# Designing a nanobody against an ArsR-family regulator

The target is an ArsR-family transcriptional regulator from Methylobacteriaceae, possibly a single domain of the full protein.

Target sequence: MNDDAALSMLVALAQETRLAVLLTLLRHLPDGVSAGRLAEAVGCAPSTLSFHVQHLAGAGLVRSHRQAQSVVYFAVPDTVGGLTTFLTRECCQGRPESCGLPPVGRMTQGQGCS

The binder is a nanobody of 124 residues, numbered sequentially along the chain without an antibody numbering scheme.

Starting design: QVQLQESGGGLVQAGGSLRLSCAASGRTSSLKIMGWFRQAPGKEREFVATVDWISGATVYADFVKGRFTLSRDNAKNMVYLQMNSLKPEDTAVYYCGAEVAPSGSGGLRSDVYWGQGTQVTVSS

The site on the target combines a stretch from Val11 to Arg18 with a helical face from Ser47 to Gly58, offering hydrophobic, polar and charged side chains. All structures and outcomes here are computed, and no affinity is measured. Each step makes one mutation in the incumbent, the best design so far, and compares the two.

## Step 1. Position 110

With arginine in place of Ser110 in CDR3, the nanobody is predicted to bind worse. The serine hydrogen-bonds to the target's Gln15, while the variant yields no reliable model of the complex. A long, charged side chain may not fit where a small hydroxyl does.

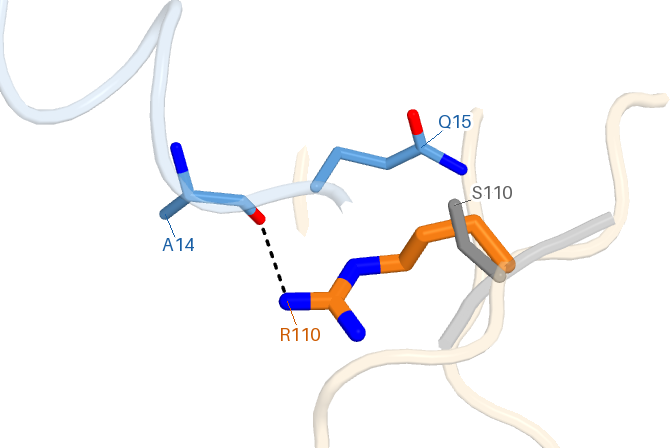
Arginine in place of Ser110 near the target's Ala14 and Gln15, with the old side chain gray, the new one orange and target residues blue. These views use one predicted model apiece and draw its polar contacts as dashes; the description keeps to bonds found in a majority of the models.

## Step 2. Position 99

Threonine in place of Glu99 in CDR3 is expected to reduce affinity sharply. The glutamate forms a salt bridge with the target's Arg18 and lies against its Phe51. The variant cannot be placed with confidence, but short, neutral threonine presumably lacks both the reach and the charge for this role.

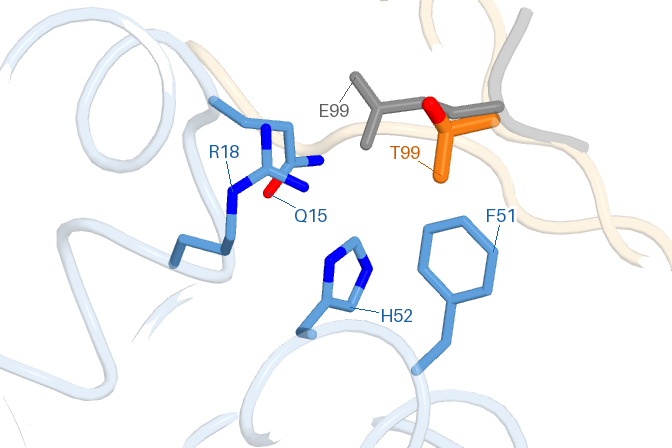
Threonine in place of Glu99, overlaid on the earlier pose, with the target's Gln15, Arg18, Phe51 and His52.

## Step 3. Position 97

Arginine in place of Gly97 in CDR3 gives a design predicted to bind more weakly. The glycine only grazes the target's Phe51, and the variant's binding geometry is uncertain. There may be little room for a large side chain beside that ring.

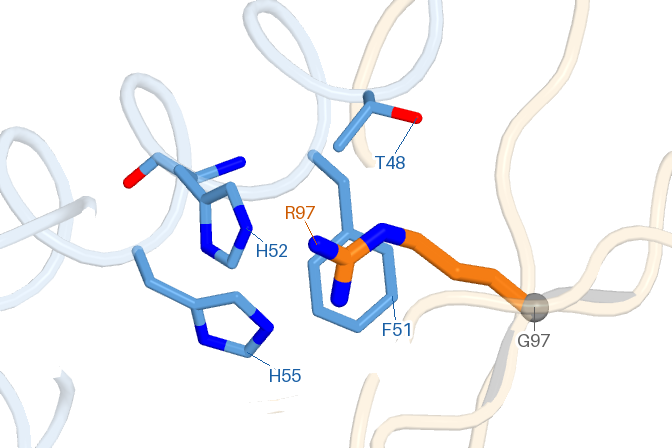
Arginine in place of Gly97, overlaid on the earlier pose, with the target's Thr48, Phe51, His52 and His55.

## Step 4. Position 97

Histidine in place of Gly97 is expected to reduce affinity too. Again, slight contact with the target's Phe51 gives way to an unreliable model. Since two chemically different residues fare alike, bulk is a plausible common cause.

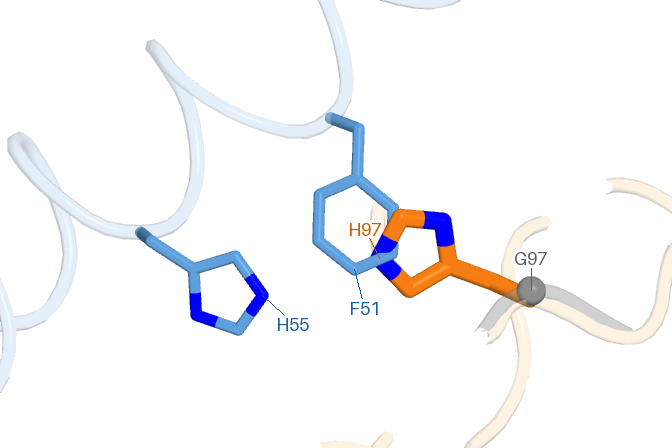
Histidine in place of Gly97, overlaid on the earlier pose, with the target's Phe51 and His55.

## Step 5. Position 108

Phenylalanine in place of Leu108 in CDR3 leaves predicted affinity about the same. Both residues rest against the target's Ala14, Gln15 and Glu16, and both make a backbone-to-backbone hydrogen bond with Glu16. The larger ring finds no new partner, and the incumbent stands.

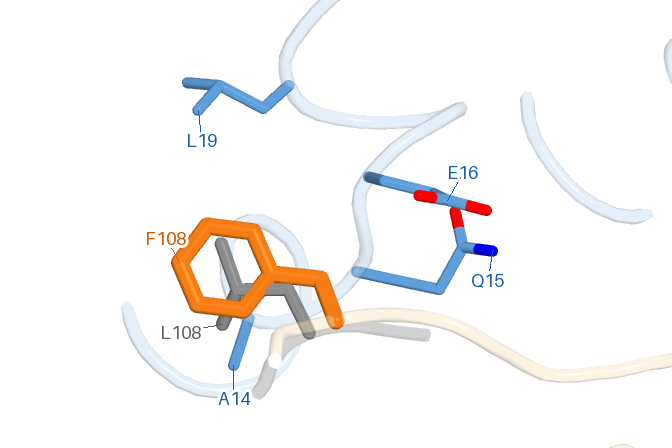
Phenylalanine in place of Leu108, with the target's Ala14, Gln15, Glu16 and Leu19.

## Step 6. Position 109

With glycine in place of Arg109 in CDR3, binding is predicted to change little. The arginine leans on the target's Glu16, whereas glycine only brushes Gln15 and Glu16. The binder's Ser110 gains packing against Gln15, which may compensate. Arginine is retained.

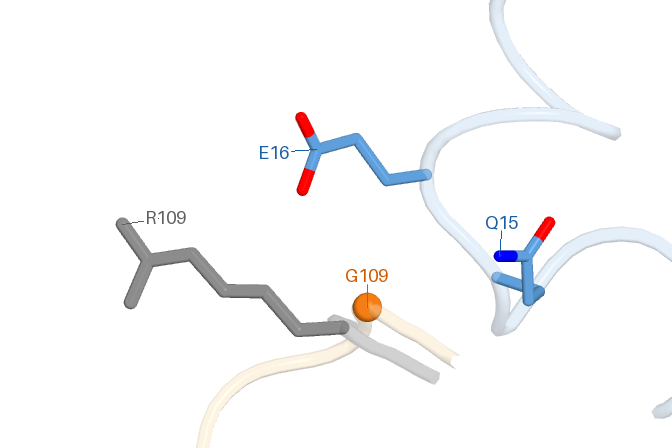
Glycine in place of Arg109, with the target's Gln15 and Glu16.

## Step 7. Position 110

The design with tryptophan in place of Ser110 is predicted to bind worse. Serine's hydrogen bond to the target's Gln15 has no trustworthy counterpart, because the variant's pose is uncertain. Together with arginine, this suggests that large side chains fit poorly here, charged or not.

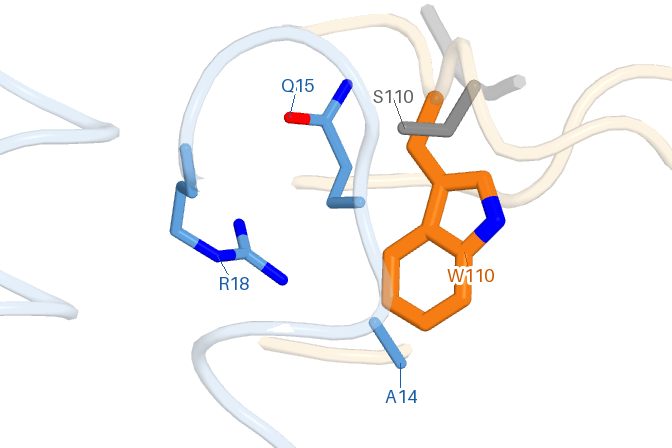
Tryptophan in place of Ser110, with the target's Ala14, Gln15 and Arg18.

## Step 8. Position 52

Tryptophan in place of Asp52 in CDR2 is expected to enhance affinity. Aspartate hardly reaches the target's Val11, but the indole ring settles against both Val11 and His55. Covering these side chains with a broad, largely nonpolar surface probably explains the gain.

Hydrogen bonds also appear from the binder's Thr50 to the target's His55, from the Ser110 backbone to Gln15, and from framework Trp114 to Ser47. The binder's Leu108 loses its packing against Gln15 and Glu16. This design becomes the incumbent.

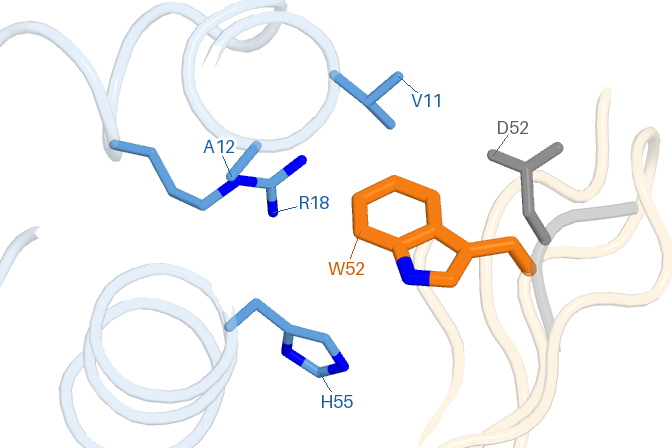
Tryptophan in place of Asp52, with the target's Val11, Ala12, Arg18 and His55.

## Step 9. Position 110

Arginine in place of Ser110, now alongside Trp52, is predicted to bind far more weakly than the incumbent. Serine here bonds to the target's Gln15 through both side chain and backbone, and the variant has no dependable pose. The CDR2 change evidently does not make this position more accommodating.

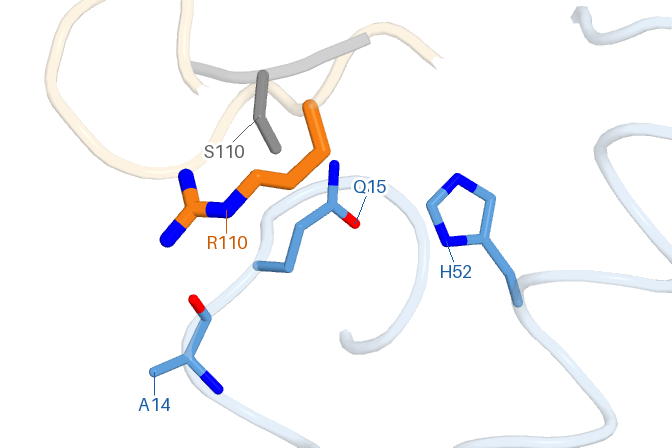
Arginine in place of Ser110, overlaid on the earlier pose, with the target's Ala14, Gln15 and His52.

## Step 10. Position 50

With serine in place of Thr50 in CDR2, the nanobody is predicted to bind more tightly. Both residues touch the target's His55 and hydrogen-bond to it, so the contacts do not explain the difference. Dropping the methyl group may ease the fit while preserving the hydroxyl. Serine is carried forward with Trp52.

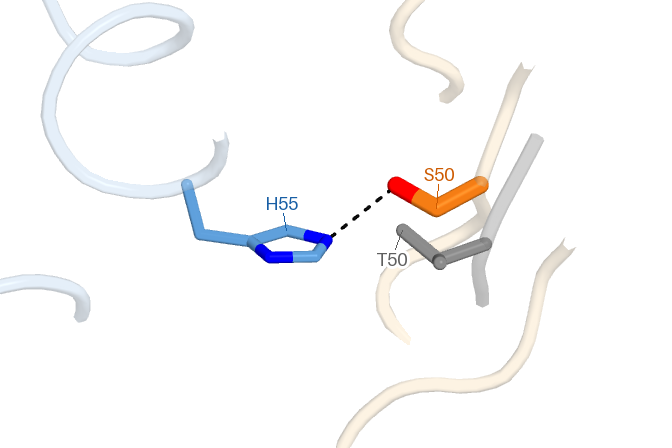
Serine in place of Thr50, with the target's His55.

## Step 11. Position 112

Tryptophan in place of Val112 in CDR3 is expected to reduce affinity. Valine nestles against the target's Thr48 and Phe51, while tryptophan keeps only Phe51. Elsewhere, the binder's Glu99 loses contact with Phe51, Arg45 with Ser47, and the Ser110 backbone with Gln15. The binder's Lys32 now meets Val11, and its Phe47 meets Phe51 and His55. The large ring seems to shift the interface unprofitably.

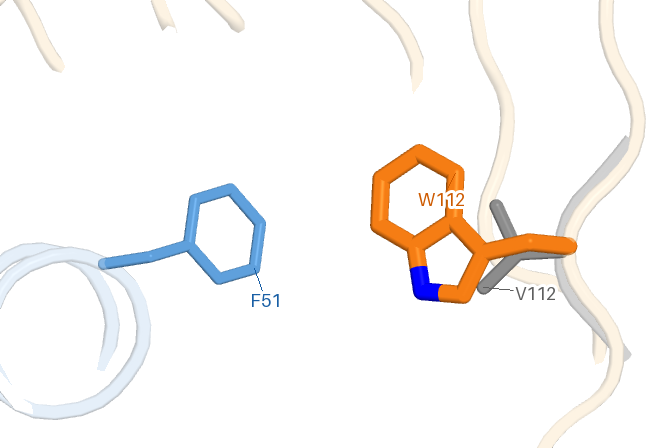
Tryptophan in place of Val112, with the old binder overlaid on the new pose beside the target's Phe51.

## Step 12. Position 50

Glycine in place of the binder's Ser50 is predicted to bind worse. The hydrogen bond to the target's His55 disappears, leaving only a glancing contact. The binder's Arg45 and the Ser110 backbone also lose their contacts with Ser47 and Gln15, though Trp52 reaches Arg18 and Val59 reaches Gly58. Smallness alone appears insufficient, and the hydroxyl probably matters.

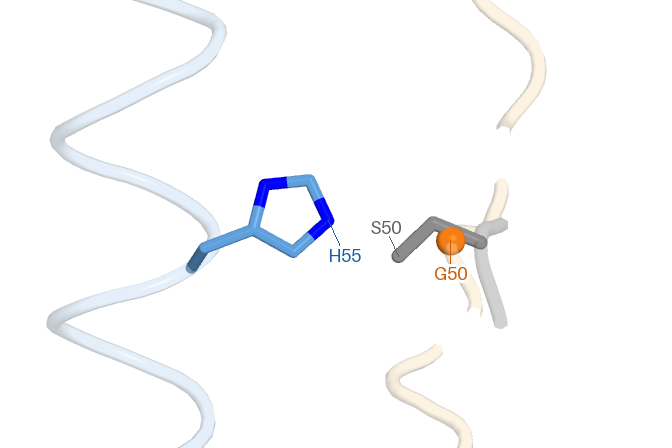
Glycine in place of the binder's Ser50, with the target's His55.

## Step 13. Position 112

With phenylalanine in place of Val112, predicted affinity falls steeply. The ring still contacts the target's Thr48 and Phe51, but nearby CDR3 interactions vanish: the Leu108 backbone bond and Arg109 salt bridge to Glu16, and the Ser110 backbone bond to Gln15. Like tryptophan, it may be too bulky to sit here without disturbing its neighbors.

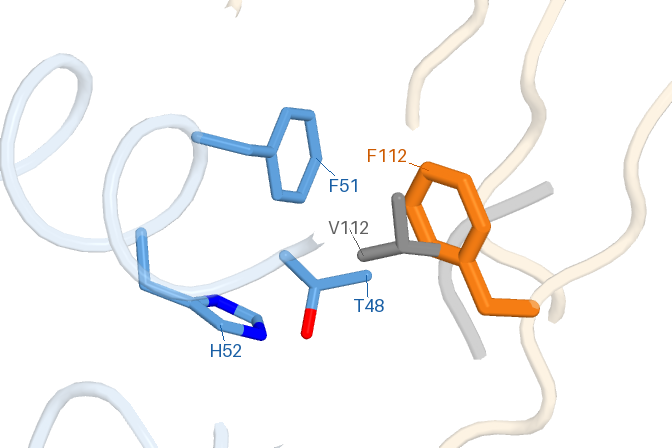
Phenylalanine in place of Val112, with the target's Thr48, Phe51 and His52.

## Step 14. Position 52

Glutamate in place of Trp52 is expected to reduce affinity greatly. In the incumbent, tryptophan spans the target's Val11, Ala12 and His55, whereas glutamate touches only Val11. The binder also loses Arg109's salt bridge, the Ser110 backbone bond and Val112's contact with Thr48, despite added packing by Val59 and Leu108. With both aspartate and glutamate trailing tryptophan, this patch appears to prefer a broad ring to a carboxylate.

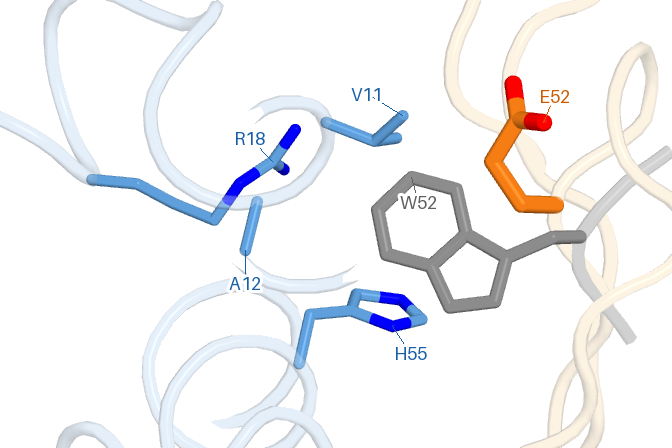
Glutamate in place of Trp52, with the target's Val11, Ala12, Arg18 and His55.

## Step 15. Position 50

Asparagine in place of the binder's Ser50 yields a design predicted to bind much worse. It still touches and hydrogen-bonds to the target's His55, but the binder's Trp52 loses contact with Ala12 and His55. The larger amide may crowd the tryptophan out, which would also fit serine's advantage over threonine.

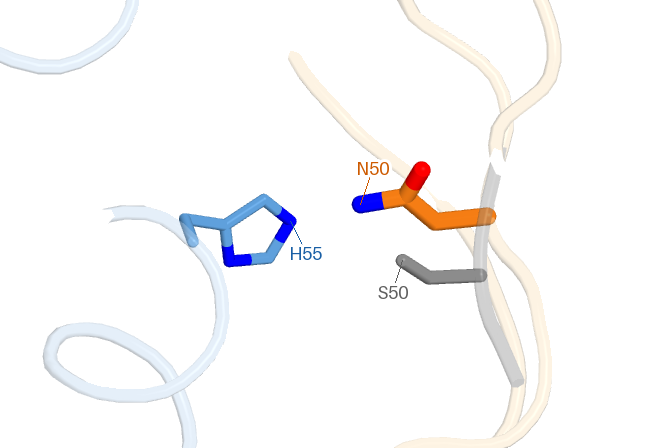
Asparagine in place of the binder's Ser50, with the target's His55.

## Step 16. Position 102

With valine in place of Pro102 in CDR3, the nanobody is predicted to bind better. Neither residue makes lasting contact with the target, and the binder even loses Arg45's contact with Ser47 and the Ser110 backbone bond to Gln15. The contacts therefore leave the gain unexplained, although removing proline's backbone constraint might help the loop. This design becomes the incumbent.

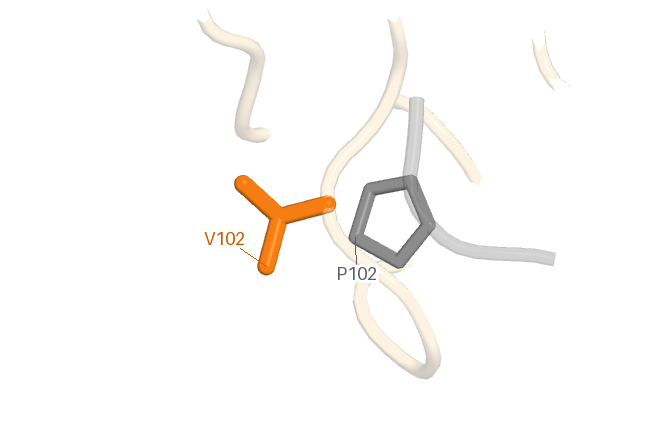
Valine in place of Pro102, with no target residue close enough to be drawn.

## Step 17. Position 108

Histidine in place of Leu108 is expected to leave affinity essentially unchanged. Both keep the backbone hydrogen bond with the target's Glu16. The similar results for leucine, phenylalanine and histidine suggest that the main chain does the work here. Leucine stays.

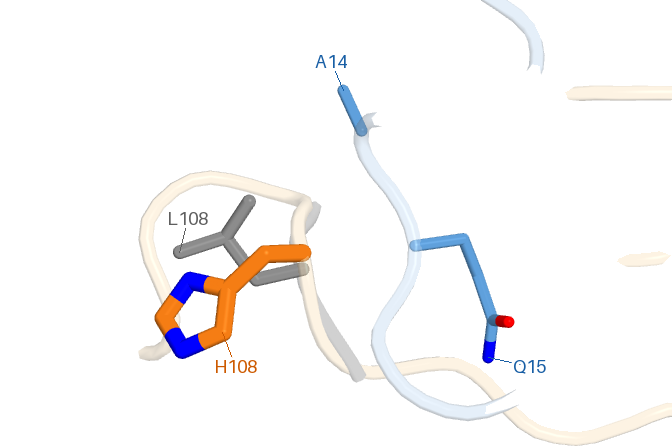
Histidine in place of Leu108, with the target's Ala14 and Gln15.

## The final design

The best design carries tryptophan in place of Asp52, serine in place of Thr50 and valine in place of Pro102. It is predicted to bind far more tightly than the starting design, and its interface is modelled with confidence.

Final sequence: QVQLQESGGGLVQAGGSLRLSCAASGRTSSLKIMGWFRQAPGKEREFVASVWWISGATVYADFVKGRFTLSRDNAKNMVYLQMNSLKPEDTAVYYCGAEVAVSGSGGLRSDVYWGQGTQVTVSS

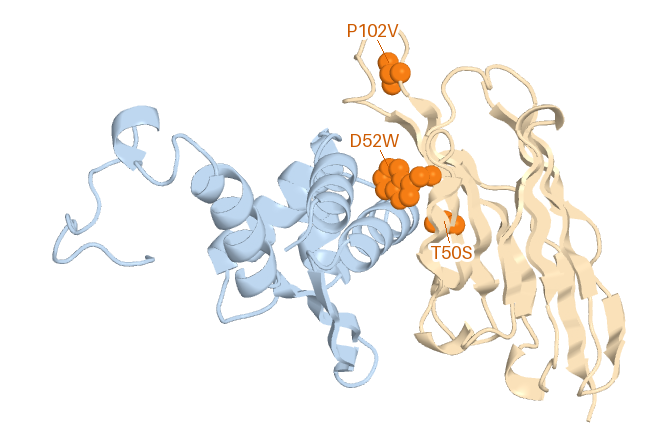
The final complex, with the target pale blue, the binder pale orange and side chains that differ from the start as orange spheres.

## What this target wants from a binder

The predictions favor a large aromatic at binder position 52, covering the target's Val11, Ala12 and His55. Beside it, position 50 does best with a small hydroxyl that bonds to His55 without crowding.

In CDR3, they favor glutamate at 99 to pair with the target's Arg18, serine at 110 to bond to Gln15, and compact valine at 112 against Phe51. That target ring is also surrounded by the binder's Ile33, Phe37 and Trp114, which remain untested. Position 108 contributes a backbone bond and tolerates varied side chains, while Arg109 appears dispensable in the starting design. Valine is favored over proline at 102, away from the interface.

The predictions argue against bulky residues at 97, 110 and 112, acids at 52, glycine or asparagine at 50, and giving up the salt bridge at 99.